Researcher: What is the target, and how does the starting design sit on it?

Modeller: The target is SecD, a preprotein translocase subunit from Mycobacteriales; the chain shown may be one domain of it. The binder is a nanobody, and both chains are numbered sequentially.

Target sequence: MTVRPEDVLPDDQSTADFGGTPLRKGTVAAFVRNAQSLEAAREGSPEADELVAALTAAVPQLRAIGVLDVFAPVSPRLRAVVDAAEG
Starting design: QVQLVESGGGLVQPGGSLRLSCVASGFTGRFLLSNWFRQAPGKEREFVAGVYPSGTLRYYADSVKGRFTVSRDDAKNTVYLQMNSLKPEDTGVYYCKRFPVKRNAWLWGQGTQVTVSS

The two are predicted to dock like this:
Amino acid sequence: MTVRPEDVLPDDQSTADFGGTPLRKGTVAAFVRNAQSLEAAREGSPEADELVAALTAAVPQLRAIGVLDVFAPVSPRLRAVVDAAEG
Amino acid sequence: QVQLVESGGGLVQPGGSLRLSCVASGFTGRFLLSNWFRQAPGKEREFVAGVYPSGTLRYYADSVKGRFTVSRDDAKNTVYLQMNSLKPEDTGVYYCKRFPVKRNAWLWGQGTQVTVSS
Repeated sequence: MTVRPEDVLPDDQSTADFGGTPLRKGTVAAFVRNAQSLEAAREGSPEADELVAALTAAVPQLRAIGVLDVFAPVSPRLRAVVDAAEG
Repeated sequence: QVQLVESGGGLVQPGGSLRLSCVASGFTGRFLLSNWFRQAPGKEREFVAGVYPSGTLRYYADSVKGRFTVSRDDAKNTVYLQMNSLKPEDTGVYYCKRFPVKRNAWLWGQGTQVTVSS
């Protein structure tokens, strides 16, 4: 049996429950955008520092819903963030 | 309370070497990125070098590449900056800036003075 996107998060809702973990619509997309921005940011810049904090804070939620069981970071910088933020 | 304490600064002649240390106290968790910054008199604070966990990913400002080496010993909760071939333009206050993962907030040390002068 397959799962459709609306089976996970109905169109009229902004959050979903993944085995007791609330997940806000757009959480994965925001993580991807922040990760891409980190790759473009200069080390030590205020932009990089803010992105490091945002990505680190999001990792436990991504782990809880199984994203990191299926996908691995390609970027060495992102892998370092994910590995340090054990959730 | 969590503190970052830099040490190893001092007065050295051009061409000399110094090794800076940054020890974290009052905190037992993991640090993600650990960076060194410096501020010369009359200038803005600038990035010098940074290192991620396990030490395999290191970054340097162009002005220090080949002369400075950043490293870390996570068992000792310490980050190092080996500075070789020092120049007068390396003079400044060197700051440690680290990201303790559990706090999810960057911490600054108070800095250590490095003076390169004959």

Every pose and ranking here is a structure predictor's opinion of the interface, not a laboratory measurement. In the modelled pose, the binder's CDR3 lies along target helix residues D49 to T56: K97 forms a salt bridge with D49, F99 packs against V52, A53 and T56, and W106 packs on D49 and V52 while hydrogen-bonding to the D49 backbone. At the target's A80 to A85 stretch, L32 and V101 make nonpolar contacts and R30 hydrogen-bonds to the A84 backbone. CDR2 covers the rest: Y52 hydrogen-bonds to E43 and also touches A80, Y59 lies on E43 and R77, and L57 rests on P76 and R77. Framework residues F37 and F47 meet the loop at E43 and G44.

Researcher: Trial 1 combines three changes: R to S at position 30, Y to W at position 59 and N to R at position 104. How does it fare?

Modeller: It ranks worse, so the reference stays. S30 loses R30's contact with A84, while W59 keeps Y59's contacts with E43 and R77. R104 touches A57, where N104 only grazes A53, T56 and A57. L32 also loses A80, and Y52 its packing on E43. The short S30 probably cannot reach as far as arginine, but the three effects are not separated.

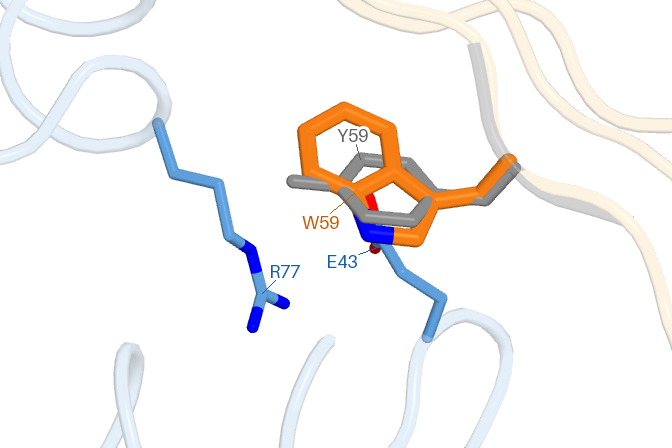
Y59W beside target residues E43 and R77, with the old side chain gray, the new one orange and the target blue. Each close-up shows one of several predicted models, with close polar atoms joined by dashes; only those that persist from model to model count as bonds in the text.

Researcher: Trial 2 has L to P at position 33, in CDR1, and L to M at position 57, in CDR2. Does either matter?

Modeller: Together they are expected to hurt. M57 still packs on P76 and R77, and P33 gains V52, which L33 doesn't reach. Nearby, however, Y52 gives up its hydrogen bond to E43 for packing on R77, and Y59 loses R77. That lost polar contact may explain the drop, though the pair cannot be split.

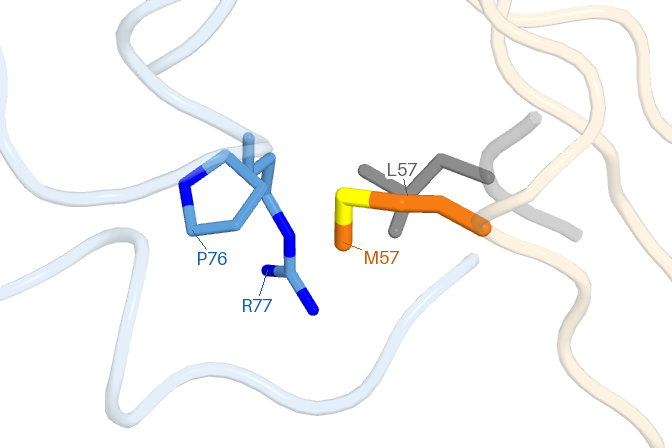
L57M beside target residues P76 and R77.

Researcher: Trial 3 changes CDR3 twice: V to Q at position 101 and N to D at position 104. What happens?

Modeller: Predicted affinity falls sharply, and the model no longer settles on a pose, so the new contacts cannot be read. In the reference, V101 packs on A84 and A85, and N104 lies near A53, T56 and A57. Polar Q101 is probably a poorer match for those alanines than valine is.

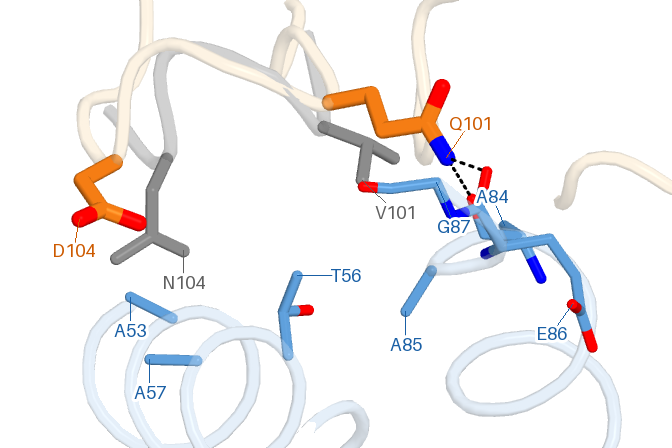
V101Q and N104D near target residues A53, T56, A57, A84, A85, E86 and G87.

Researcher: Trial 4 has L to V at position 57, Y to L at position 59 and N to W at position 104. What is the verdict?

Modeller: The set is strongly disfavored by the calculation, again without a trustworthy pose. L57 had covered P76 and R77, and Y59 had covered E43 and R77. Losing the aromatic ring at 59 is a plausible cost, but any of the three could be responsible.

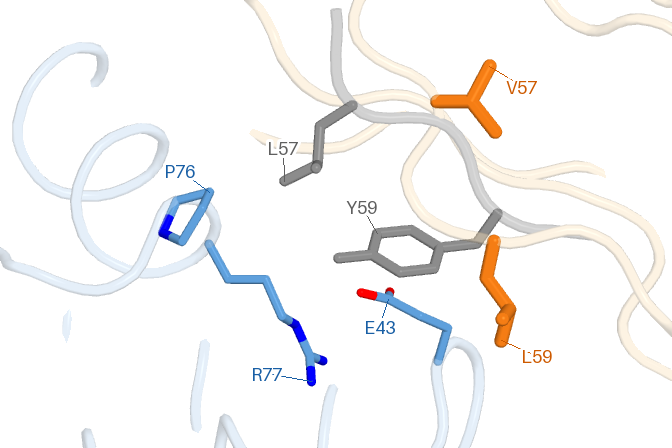
Y59L and L57V, laid onto the earlier design's pose, near target residues E43, P76 and R77.

Researcher: Trial 5 pairs N to L at position 35 with Y to R at position 52. Where does that land?

Modeller: Far below the reference. N35 only brushes G44, but Y52 holds E43 and packs on A80. R52 could in principle attract E43, yet it sits close to the target's own R77, and repulsion there may count against it. The binding mode is too uncertain to check.

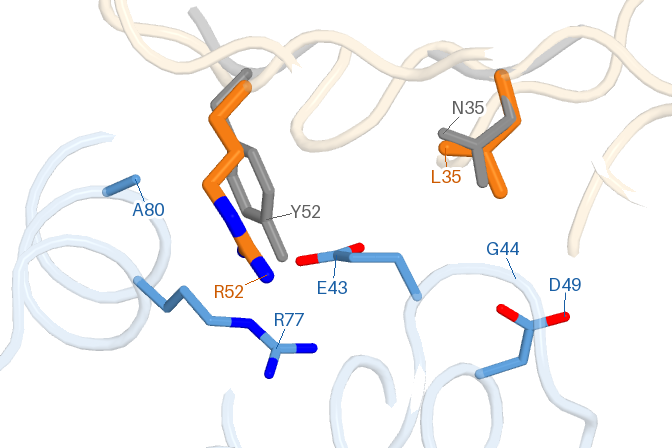
Y52R and N35L, laid onto the earlier design's pose, near target residues E43, G44, D49, R77 and A80.

Researcher: Trial 6 carries L to Y at position 32, V to S at position 101 and N to D at position 104. How does it rank?

Modeller: Much worse, with no dependable placement of the binder. L32 packs on A80, V81 and A84 in the reference, and V101 sits beside it on A84 and A85. Both replacements bring a hydroxyl to a largely nonpolar patch, a likely mismatch, though N104D clouds the reading.

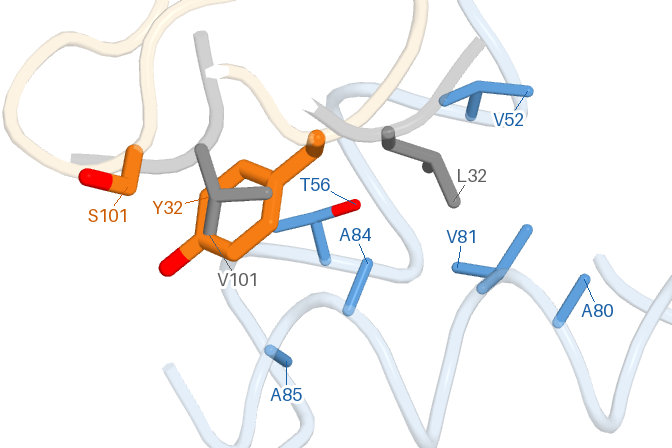
L32Y and V101S near target residues V52, T56, A80, V81, A84 and A85.

Researcher: Trial 7 stays in CDR2: Y to F at position 52 and P to L at position 53. Is the hydroxyl of Y52 needed?

Modeller: The pair is expected to hurt. F52 keeps A80 but loses both the hydrogen bond to E43 and the packing on it. L53 gains A84, which P53 does not touch. Phenylalanine has no hydroxyl to offer E43, so the new nonpolar contact apparently doesn't compensate.

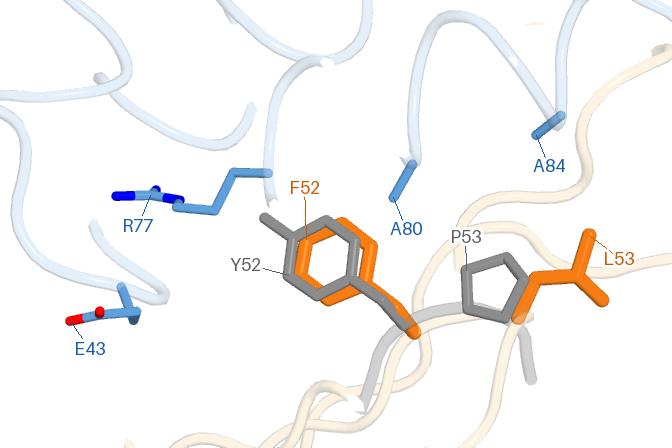
Y52F and P53L near target residues E43, R77, A80 and A84.

Researcher: Trial 8 has Y to W at position 59, K to N at position 97 and W to H at position 106. What does the prediction say?

Modeller: Predicted affinity falls by a large margin, and the pose is lost. K97 and W106 both hold D49 in the reference, one by a salt bridge and the other through its backbone. Neutral N97 cannot form that salt bridge, a likely part of the loss, but the trial doesn't isolate it.

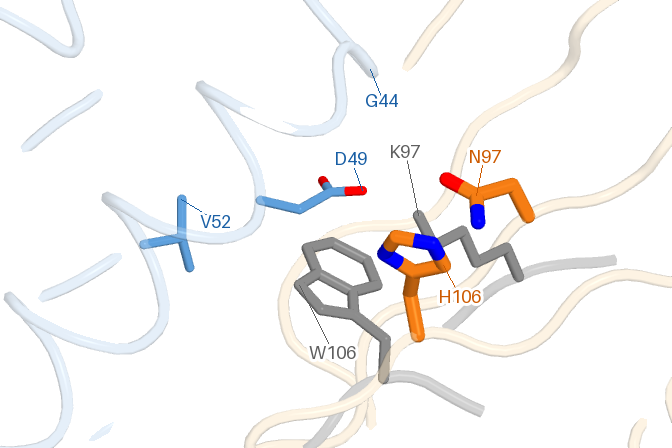
W106H and K97N near target residues G44, D49 and V52.

Researcher: Trial 9 groups L to Q at position 32, Y to H at position 52 and L to F at position 57. Better or worse?

Modeller: Far worse, with nothing reliable to read in the new interface. L32 had packed on A80, V81 and A84, Y52 had held E43, and L57 had covered P76 and R77. Polar Q32 probably suits its nonpolar neighbors poorly; the shares of the other two are unknown.

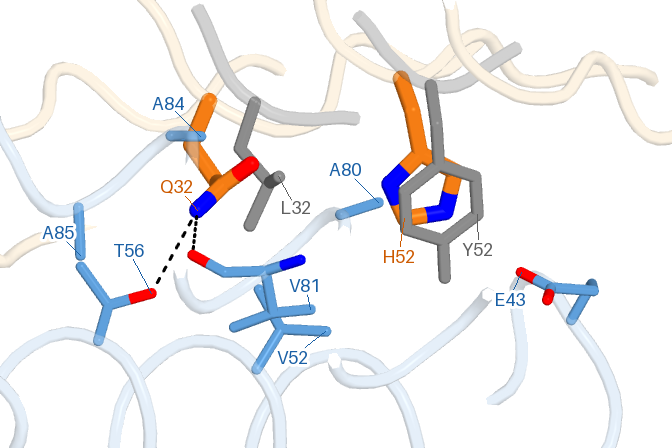
L32Q and Y52H near target residues E43, V52, T56, A80, V81, A84 and A85.

Researcher: Trial 10 has Y to G at position 59, K to R at position 97 and V to A at position 101. Does keeping the positive charge at 97 save it?

Modeller: No, the trio ranks far worse and yields no credible pose. Y59 normally packs on E43 and R77, V101 on A84 and A85. G59 has no side chain to replace the tyrosine, which is probably costly, so the trial says little about R97 itself.

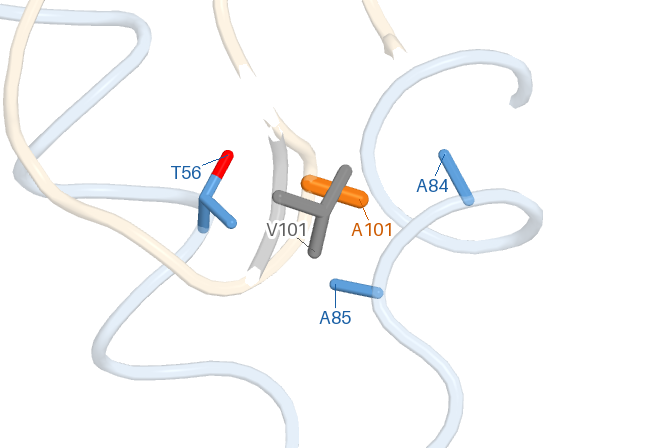
V101A, laid onto the earlier design's pose, near target residues T56, A84 and A85.

Researcher: Trial 11 changes Y to W at position 52, P to D at position 53 and A to V at position 105. What does this set do?

Modeller: It ranks better, and all three changes carry forward into the new reference. W52 packs on E43, A80 and now R77, although Y52's hydrogen bond to E43 is gone. D53 just grazes A84, and V105, like A105, has no steady target contact. The larger aromatic surface of W52 is the likeliest contributor, but the trial doesn't prove it.

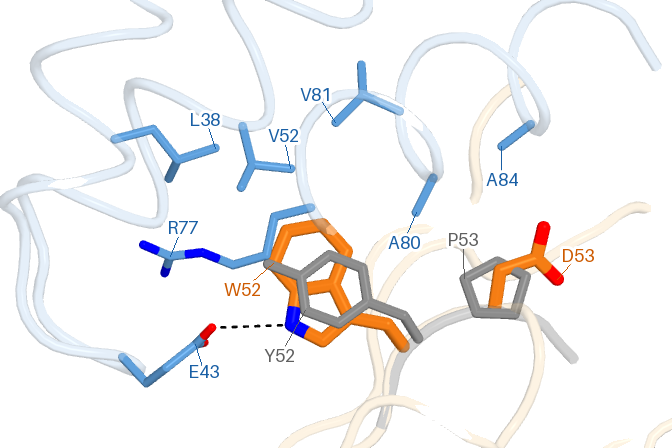
Y52W and P53D near target residues L38, E43, V52, R77, A80, V81 and A84.

Researcher: Trial 12 tests Y to F at position 59 with F to L at position 99. Is an aromatic ring important at 99?

Modeller: The pair is heavily disfavored by the calculation, and the pose dissolves. F99 packs on V52, A53 and T56 in the reference. L99 is nonpolar but lacks the flat ring, which may leave that helix less well covered; Y59F is not ruled out as a cause.

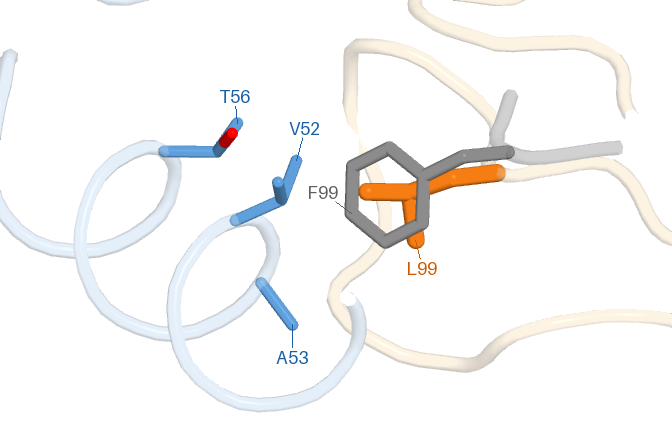
F99L near target residues V52, A53 and T56.

Researcher: Trial 13 has L to F at position 57 and N to R at position 104. What is the result?

Modeller: Predicted affinity falls a long way. Yet F57 packs on P76 and R77 just as L57 does, and R104 still skims T56 and A57, adding P60 and losing A53. The contacts don't explain so large a drop.

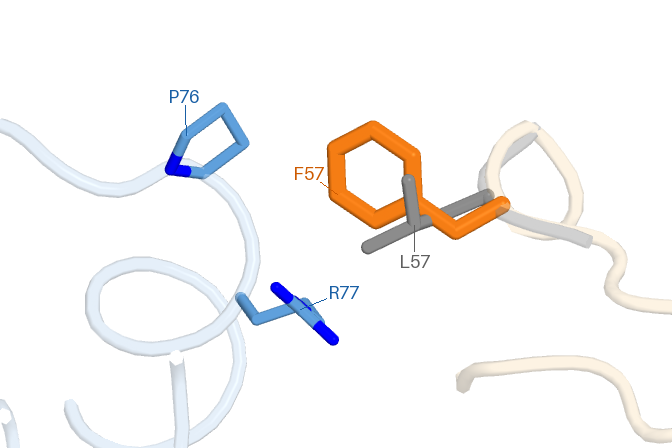
L57F near target residues P76 and R77.

Researcher: Trial 14 offers L to I at position 33 and P to L at position 100. Does the reference hold?

Modeller: It is replaced: this pair is favored, and both changes are kept. I33 packs on V52, which L33 only grazes. L100 makes no steady target contact, as with P100, but unchanged N104 now packs on A53 and hydrogen-bonds to its backbone. The branched I33 may fit V52 more closely; which change frees N104 to bond is unclear.

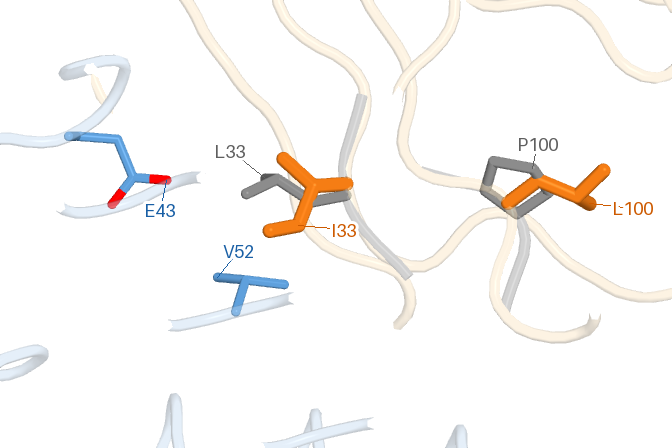
L33I and P100L near target residues E43 and V52.

Researcher: Trial 15 puts I at both positions 59 and 99, replacing Y and F. How does it compare?

Modeller: It ranks far worse, and no firm pose emerges. Y59 lies on E43 and R77, and F99 on V52, A53 and T56. Two aromatic rings disappear at once, a probable cause, though their shares can't be divided.

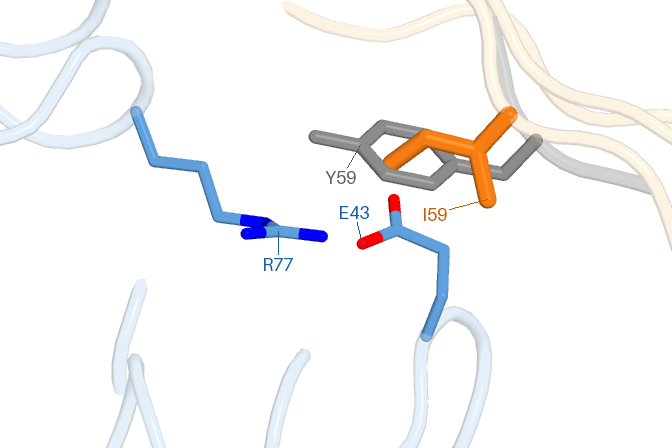
Y59I near target residues E43 and R77.

Researcher: Trial 16 has R to S at position 30, L to I at position 32 and Y to F at position 59. What follows?

Modeller: The combination is expected to hurt. S30 loses R30's packing on A84, and I32 keeps V81 and A84 but drops A80. F59 retains both E43 and R77. The thinner contact around A80 and A84 likely accounts for the decline.

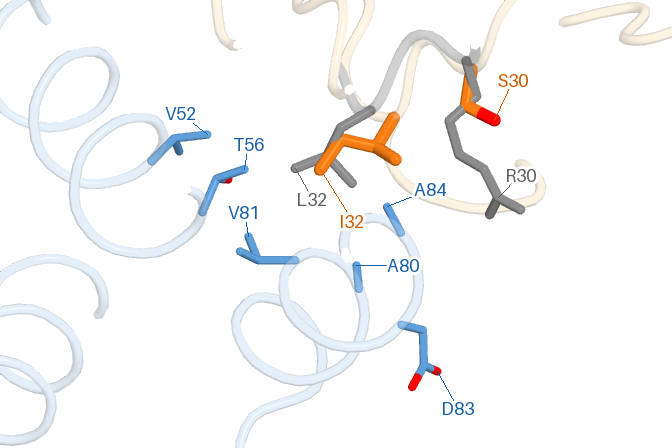
L32I and R30S near target residues V52, T56, A80, V81, D83 and A84.

Researcher: Trial 17 has R to D at position 30 and W to Y at position 52. Does the reference change?

Modeller: No, the pair ranks worse. D30 loses A84. Y52 hydrogen-bonds to E43 and R77 but gives up W52's packing on V81, while L57 and Y59 both lose R77. The smaller ring at 52 probably covers less surface, and the extra hydrogen bond doesn't make up the difference.

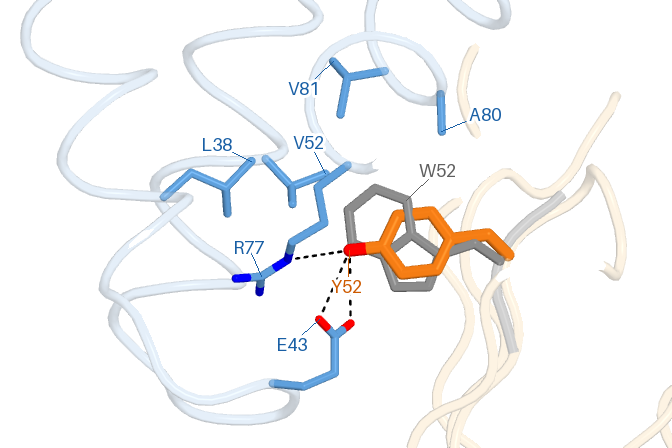
W52Y near target residues L38, E43, V52, R77, A80 and V81.

Researcher: Which design stands at the end?

Modeller: The one from trial 14, predicted with a confident interface and ranked far better than the start. It carries Y52W, P53D, A105V, L33I and P100L.

Final design: QVQLVESGGGLVQPGGSLRLSCVASGFTGRFLISNWFRQAPGKEREFVAGVWDSGTLRYYADSVKGRFTVSRDDAKNTVYLQMNSLKPEDTGVYYCKRFLVKRNVWLWGQGTQVTVSS

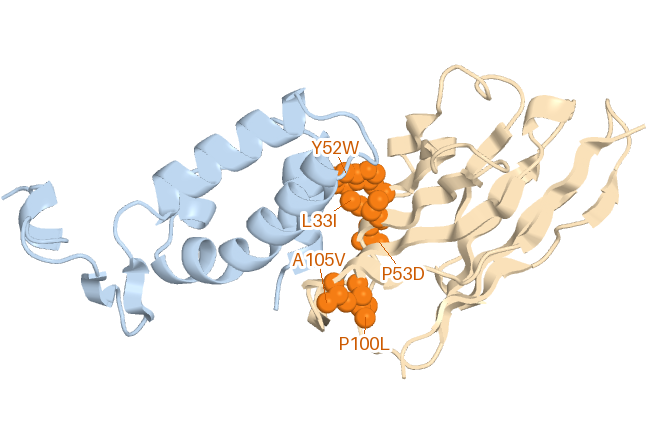
The whole final complex, with the target pale blue, the binder pale orange and the side chains that differ from the start as orange spheres.

Researcher: What does this target want from a binder?

Modeller: The predictions favor a broad aromatic at 52, over E43, R77 and A80. Tryptophan is in the best design; F, H, R and a return to Y all sit in losing sets. At 59, an aromatic keeps E43 and R77 covered: W and F hold those contacts where a pose is readable, but no replacement appears in a winning set. F99 is best kept against V52, A53 and T56, since L and I both appear in large losses, each alongside a change at 59.

For the alanine-rich patch around A80 to A85, the calculations favor nonpolar side chains: L at 32 and V at 101. Keeping R30 near A84 also looks sensible, as S and D both lose that contact. I33 suits V52, whereas P33 reaches it too without a gain in rank.

At D49, the safest course is to keep K97 for its charge and W106 for its packing and backbone hydrogen bond; the evidence comes from grouped changes, and R97 remains unresolved. L57 is worth retaining over P76 and R77, though F57 shows that preserved contacts don't guarantee a good ranking. N104 also merits keeping, since R, D and W there appear only in losing sets. Above all, the predictions warn against polar side chains on the alanine patch and against giving up the aromatics at 52, 59 and 99.